A helical minibinder for the Tol-Pal-associated acyl-CoA thioesterase

The target was the acyl-CoA thioesterase associated with the Tol-Pal system of Pseudomonadota. Its site combined a stretch of beta sheet with the neighbouring loops, and the binder was a helical protein of 77 residues. All the structures and binding effects described here came from computation, and none should be taken as an experimental finding.

The target sequence: MKGESIFRVYYEDTDAGGIVYHANYLRFMERGRAEWLRSLGLDQNILKTDYSILFVVVKSEIYYKSPARLDDQIKVFTEVKQLKRASVIFAQRIENSLVELCMANNVVACVDSKSLVPKRIPDQLLGIFTNGD

The starting binder: FKELIREIRDIIWAMIAIYPIIQPDELFKKGMDAFEEFADLMHDYEKDPSEENIQKLRKLKEKAKKLLKEFEEKAAQ

Predicted starting complex, target first:
């Protein structure tokens, strides 16, 4: 399933030059993944309490194309690029009204919420993620 | 047995922690393959705690130790 989330760039997101500090694009993408999960009826609480799992980011590969500025409205697009038994690769990109601002591949790994031992994505969630529709 | 699982987990996370320093895509893929294998073997062991499945975990430990050395050697360059 593809997700779309809309955010406003606030002063706290920018640096002295009035553009979004590059590390903050990763924060927007994390929020995008969280909203994608929520659109599927899931959130971090449900993952922890009902499935005893946690998703942790183990790699982010990000390409910066154009700066976002204060007061920009940005869209974060979230899509599953690859789904494995215990990890997911998300393809994410961010646009404003005019251009693409950045794109990334974010690899998240599924672990037991207490021990952090790698854990298979529960079959129910695997079906939800692949259905994507 | 808990010690074996803890040892494998720690080796896997040590590789993940090294990746940002070296960042070779092929080596990262090998690390994630070991991660995926560990998840599968834990699932198999939980369903069938046989000596056969314990031996598979012991083999994974040795494989992961060798792979971690490869990560460490790349990080030293």

On the target, the strands offered a greasy surface of Val56, Val58, Val107, Ala109 and Val111, bordered by Lys59. One loop ran from Lys84 toward Ser87, and another from Ser115 to Arg120. The binder met them with its first two helices. Each step was made on the best design up to that point, which I will call the parent sequence. Substitutions always refer to the binder.

We began with p.Ala75Leu, in the third helix, where the alanine had no lasting contact with the target. Given this substitution, the model expected improved binding. Leucine made no lasting contact either, so the interface did not explain the gain. The substitution was carried forward.

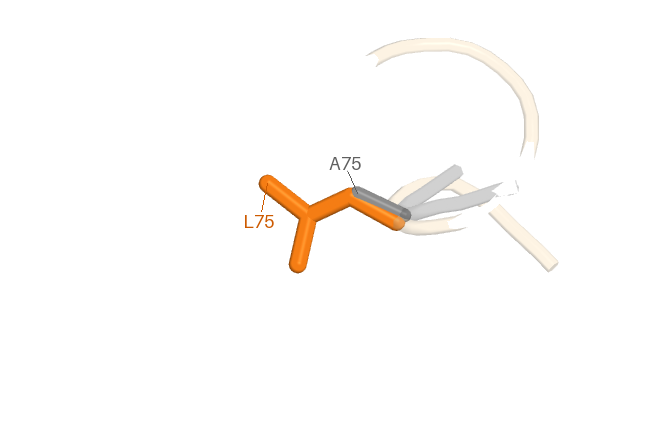
The binder's p.Ala75Leu, with no target residue near enough to draw; close-ups show the old side chain in gray, the new in orange and target residues in blue. Throughout, dashed lines are the polar contacts of just the one model drawn; only those that persist from model to model count as bonds in the text.

Next came p.Arg9Trp + p.Ile16Phe, in the first helix. Arg9 had hydrogen-bonded to the backbone of the target's Ser115 and rested against Leu116 and Val117, while Ile16 lay on the target's Val58. The call for this pair was that predicted binding went sharply down. The model could not place the binder reliably. Two bulky rings may have crowded the interface, but neither could be blamed individually, and the parent sequence stayed.

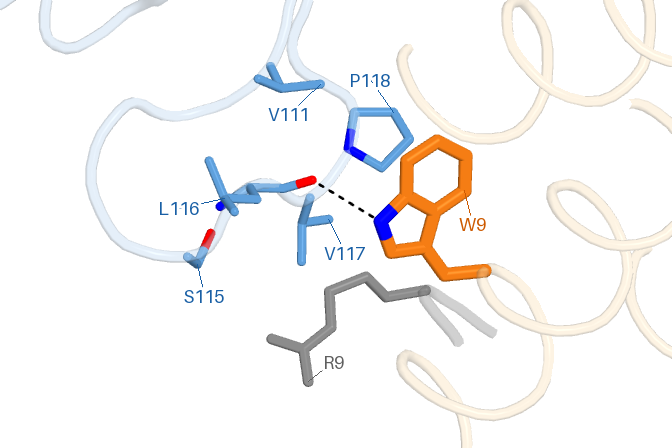
The binder's p.Arg9Trp beside target residues Val111 and Ser115 to Pro118.

Then we had p.Ile16Val + p.Phe35Arg. Ile16 touched the target's Val58, and Phe35, in the second helix, sat among the target's Ala86, Ala109, Val111 and Pro118. Set against the target, this variant showed a large loss in computed affinity and was dropped. Valine still reached Val58, but arginine kept only Ala109 and Pro118. Putting a charge in that nonpolar pocket was the likely cost, although the valine could have contributed.

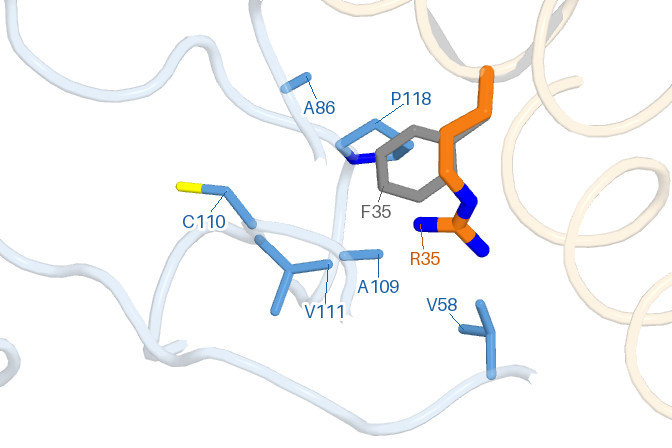
The binder's p.Phe35Arg with target residues including Ala86, Ala109, Val111 and Pro118.

The following step, p.Phe1Asn, changed the binder's first residue, which had no regular partner on the target. Relative to the parent sequence, it made the predicted interaction stronger. Asparagine found no partner either. It often caps the start of a helix, so the benefit may have lain within the binder. It joined Leu75 in the parent sequence.

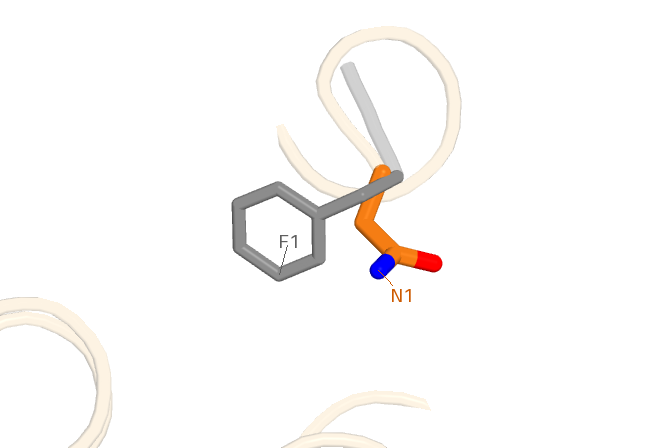
The binder's p.Phe1Asn, with no target residue close enough to show.

In the second helix came p.Asp25Glu + p.His43Tyr. Asp25, initially salt-bridged to the target's Lys59, by now only brushed it, and His43 lay against the target's Arg120 and hydrogen-bonded to it. The prediction was that this variant might well bind less tightly than the parent sequence. Glutamate formed a salt bridge with Lys59, while tyrosine stayed against Arg120 without the hydrogen bond. This step could not separate their effects, and the pair was set aside.

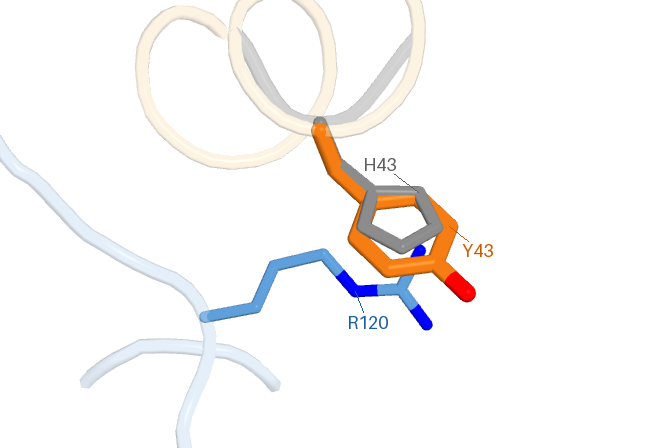
The binder's p.His43Tyr next to the target's Arg120.

With p.Gly31Leu, a side chain was added to the second helix at a position that had no persistent target contact. If it was applied, the model said, binding would go down. Leucine did not engage the target, though the binder's Tyr19 now reached Lys59 and its Phe28 reached Val58. The added bulk may have disturbed the packing of the helices. Glycine stayed.

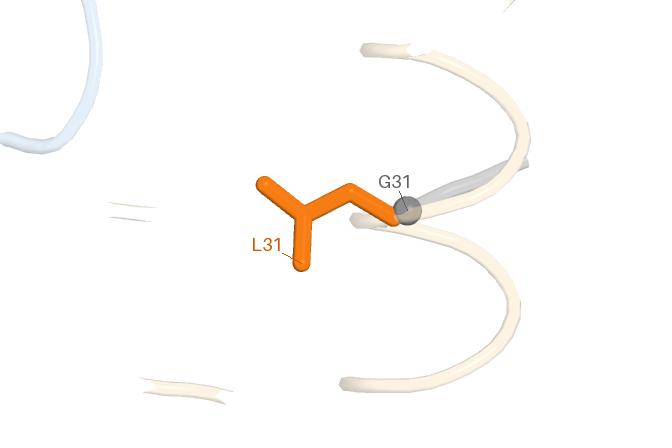
The binder's p.Gly31Leu, with no target residue within drawing range.

At the end of the first helix, p.Pro20Gln replaced a proline that did not regularly touch the target. Given this change, the model expected greatly diminished binding. Glutamine only grazed the target's Val57 and Val58, and the binder's Phe28 gained contact with Val58. These contacts did not account for so large a drop, and the variant was not kept.

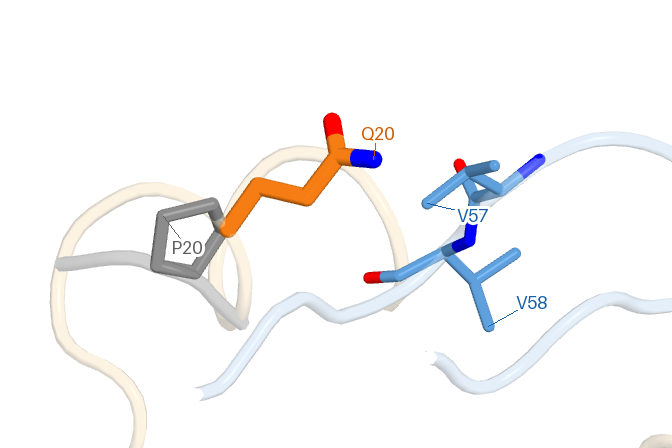
The binder's p.Pro20Gln near the target's Val57 and Val58.

We moved to p.Arg9Gln + p.Glu36Leu. Arg9 held the target's loop from Ser115 to Val117. Glu36, in the second helix, lay against the target's Lys84 and Ala86, and hydrogen-bonded to the backbone of Arg85, Ala86 and Ser87 and to the Ser87 side chain. Here the call was for a steep fall in predicted binding. No dependable placement emerged, perhaps because polar attachments to both loops had been altered at once. The parent sequence stood.

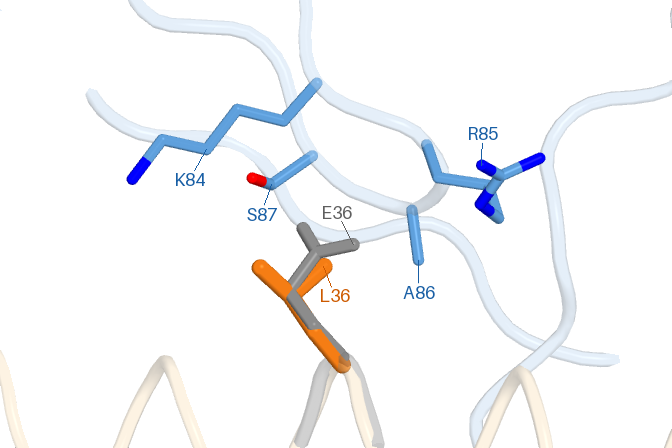
The binder's p.Glu36Leu with the target's Lys84, Arg85, Ala86 and Ser87.

Then p.Asp25Glu appeared by itself, lengthening the acid that just brushed the target's Lys59. Assessed against the target, it gave a loss in computed affinity and was discarded. The salt bridge formed again, so drawing an extra charge pair did not guarantee a better prediction. Fixing a longer, more flexible side chain in place may have cost more than it returned.

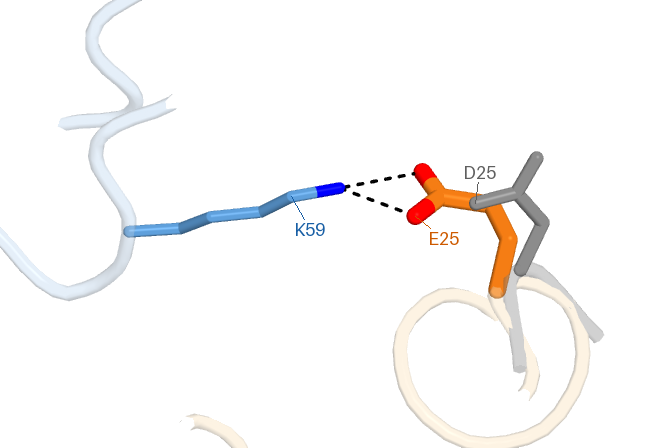
The binder's p.Asp25Glu facing the target's Lys59.

Its earlier companion, p.His43Tyr, was also tried singly, replacing the histidine that lay on and hydrogen-bonded to the target's Arg120. Relative to the parent sequence, the modelled interaction was neither appreciably stronger nor weaker. Tyrosine kept the packing without the bond, suggesting that the bond was dispensable and that Glu25 had caused the earlier pair's loss. Histidine was retained.

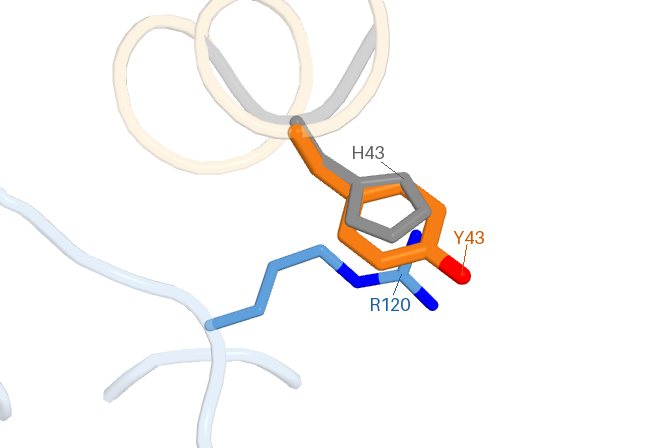
The binder's p.His43Tyr alongside the target's Arg120.

Next was p.Phe35Tyr + p.Met42Gln, both in the second helix. Phe35 filled the target's nonpolar pocket, and Met42 skimmed the target's Val117 and Pro118. This variant, by prediction, might well bind far less tightly than the parent sequence, and it was dropped. Tyrosine hydrogen-bonded to the backbone of the target's Cys110 but lost Val111, while glutamine skimmed the same residues as methionine. The pocket may have had little room for a hydroxyl, though losing the greasy methionine could also have mattered.

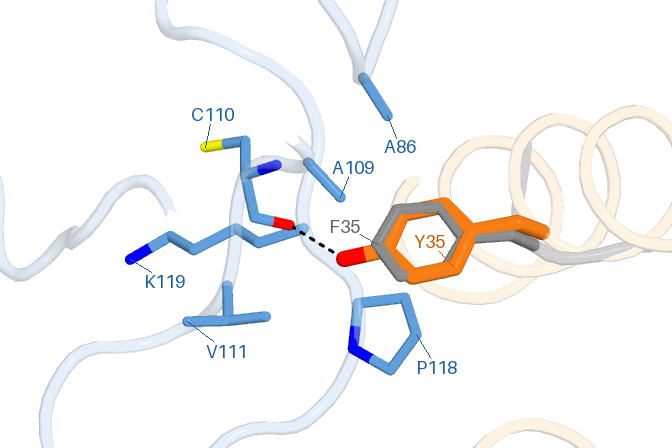
The binder's p.Phe35Tyr among target residues including Ala86, Ala109, Cys110, Val111 and Pro118.

The step p.Trp13Leu + p.Glu36Tyr involved both helices. Trp13 rested on the target's Val56 and Leu116 and hydrogen-bonded to the Leu116 backbone, while Glu36 gripped the target's Lys84 to Ser87 segment. With these applied, binding was expected to go down. Leucine, smaller and lacking the indole NH, hardly reached Leu116. Tyrosine lay along the segment and bonded to Ser87 but lost the backbone bonds. Either loss could have been responsible, and neither substitution was kept.

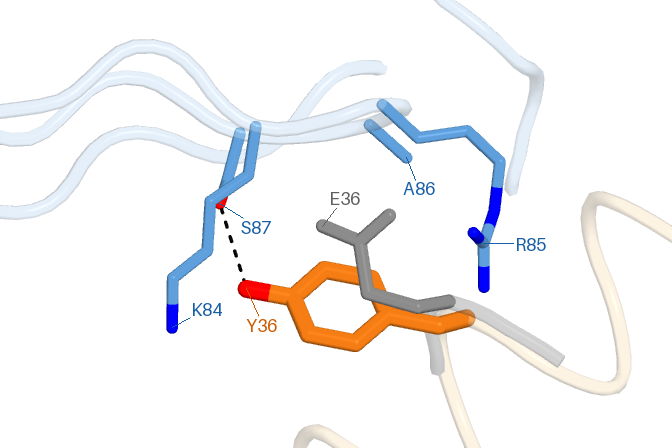
The binder's p.Glu36Tyr against the target's Lys84 to Ser87.

Then p.Glu36Leu came alone, replacing that same acid and its network of hydrogen bonds. Given this substitution, the model expected much diminished binding. Leucine merely leaned on the target's Arg85. A carboxylate can accept hydrogen bonds from a row of backbone NH groups and a hydrocarbon cannot, which probably explained the loss. Glu36 stayed.

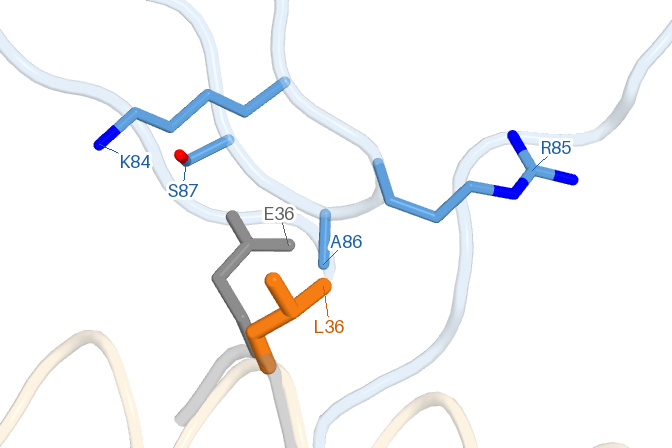
The binder's p.Glu36Leu beside the target's Lys84 to Ser87.

Two prolines were replaced in p.Pro20Gln + p.Pro24Asp. Neither had a lasting target contact, and Pro24 lay in the loop between the first two helices. The call was that predicted binding went strongly up. Gln20 now hydrogen-bonded to the backbone of the target's Val58, while Asp24 stayed clear of the target. The binder's Trp13 and Phe28 also settled onto Val58, and its Tyr19 onto Lys59.

Since Gln20 alone had fared so poorly, I would infer that changing position 24 let the turn bring glutamine to the strand. Asp24 was never tried alone, however, so the credit belonged to the pair. Both entered the parent sequence.

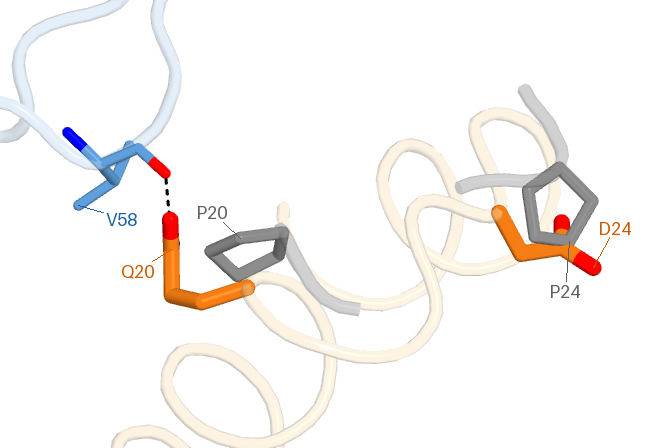
The binder's p.Pro20Gln + p.Pro24Asp, with the target's Val58.

On this new background came p.His43Tyr, with histidine still bonded to and resting on the target's Arg120. Weighed against the target, the variant showed essentially no change in computed affinity. Once again the ring kept its contact without the hydrogen bond, which seemed to be enough. The parent sequence was unchanged.

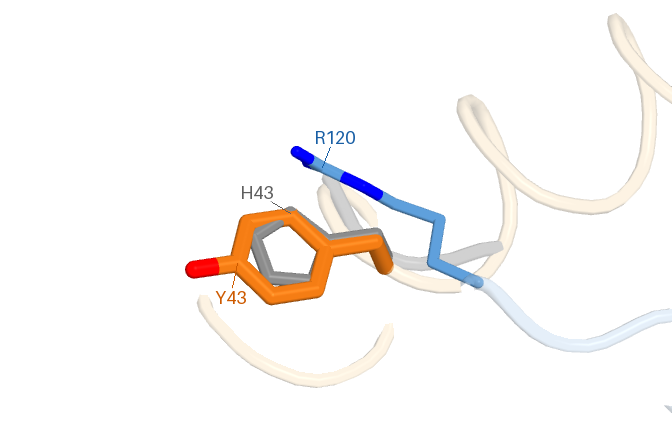
The binder's p.His43Tyr with the target's Arg120.

In the first helix, p.Ile16Met exchanged the branched side chain on the target's Val58 for a flexible one. Relative to the parent sequence, it left the predicted interaction about as strong. Methionine only grazed Val58, and the binder's Trp13 picked up Val111. Neighbours already covering Val58 may have made up the difference. Isoleucine remained.

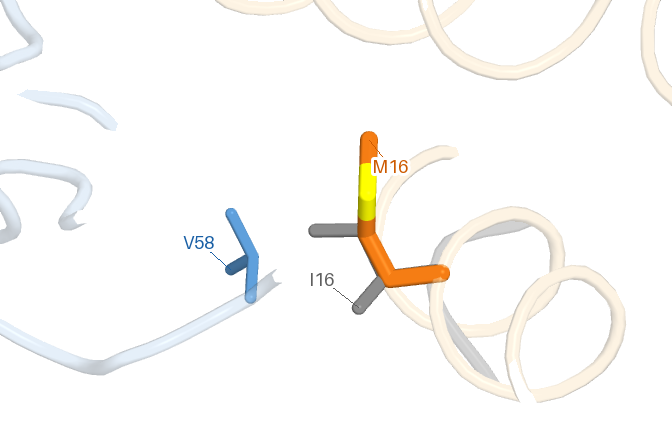
The binder's p.Ile16Met near the target's Val58.

We then came to p.Gln20Arg + p.Phe38Arg. Gln20 bonded to the target's Val58 backbone, and Phe38, in the second helix, covered the target's Val117 and Pro118. The model suggested that this variant might well bind much less tightly than the parent sequence. Arg20 bonded to the Val57 backbone instead, and Arg38 kept only Pro118. The binder's Ile5 also lost Val117, and its Arg9 lost Leu116. A charge may have broken up the nonpolar cluster around that loop, but the two substitutions were not separated, and both were dropped.

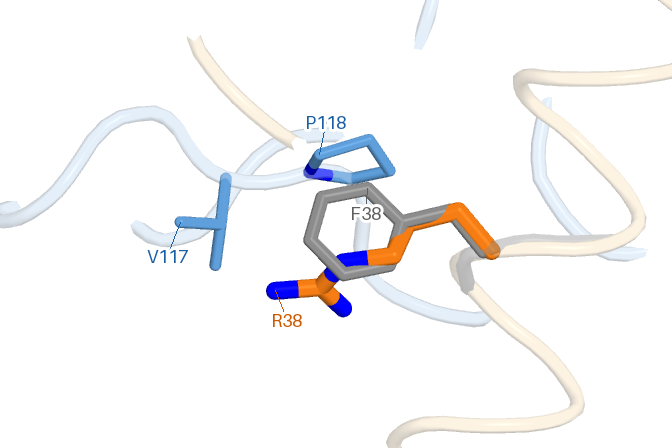
The binder's p.Phe38Arg beside the target's Val117 and Pro118.

In p.Ile5Trp + p.His43Gln, the old residues were a first-helix isoleucine on the target's Val117 and the histidine on the target's Arg120. If both were applied, binding was predicted to stay roughly flat. Tryptophan kept Val117, and glutamine kept both the packing and the hydrogen bond with Arg120. The binder's Arg9 lost its hold on Ser115 and Val117, while its Ile12 gained Pro118 and its Met42 gained Val117, so the shifts may have cancelled. The pair was not adopted.

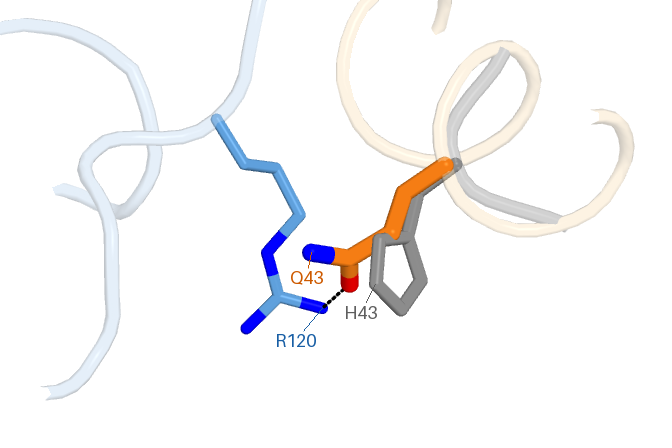
The binder's p.His43Gln next to the target's Arg120.

The best design overall therefore carried p.Phe1Asn + p.Pro20Gln + p.Pro24Asp + p.Ala75Leu. It was predicted to bind far better than the starting binder, with a confidently modelled interface.

Its sequence: NKELIREIRDIIWAMIAIYQIIQDDELFKKGMDAFEEFADLMHDYEKDPSEENIQKLRKLKEKAKKLLKEFEEKLAQ

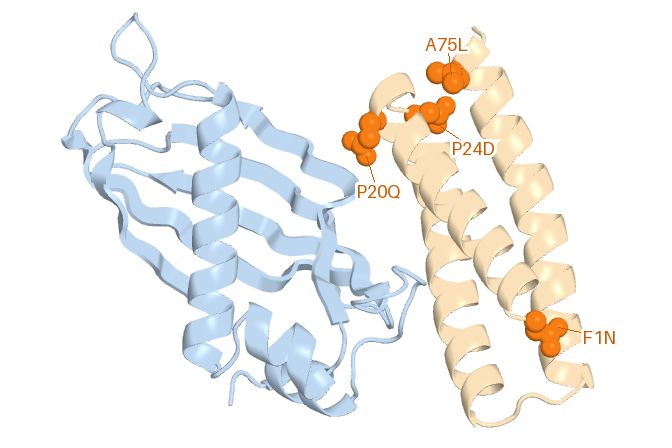
The whole final complex, with the target in pale blue, the binder in pale orange and the side chains that differ from the start as orange spheres.

So what did this target want? The predictions favored an acid at binder position 36, bonded to the backbone from Arg85 to Ser87, and nonpolar rings at 35 and 38, in the pocket and over Val117 and Pro118. They favored keeping Arg9 and Trp13 on the target's Ser115 to Val117 loop, although the evidence for these and for both rings came from paired substitutions. Along the strand, they favored Gln20 together with Asp24, hydrophobic cover for Val58 from positions 13, 16 and 28, and the shorter Asp25 opposite Lys59. The binder's Asp40 paired with Arg120 but was never varied, while positions 5, 16 and 43 tolerated some change.

The things to avoid, by these predictions, were leucine at 31 or 36, glutamate at 25, glutamine at 20 with Pro24 still in place, and probably polar or charged groups at 35 and 38.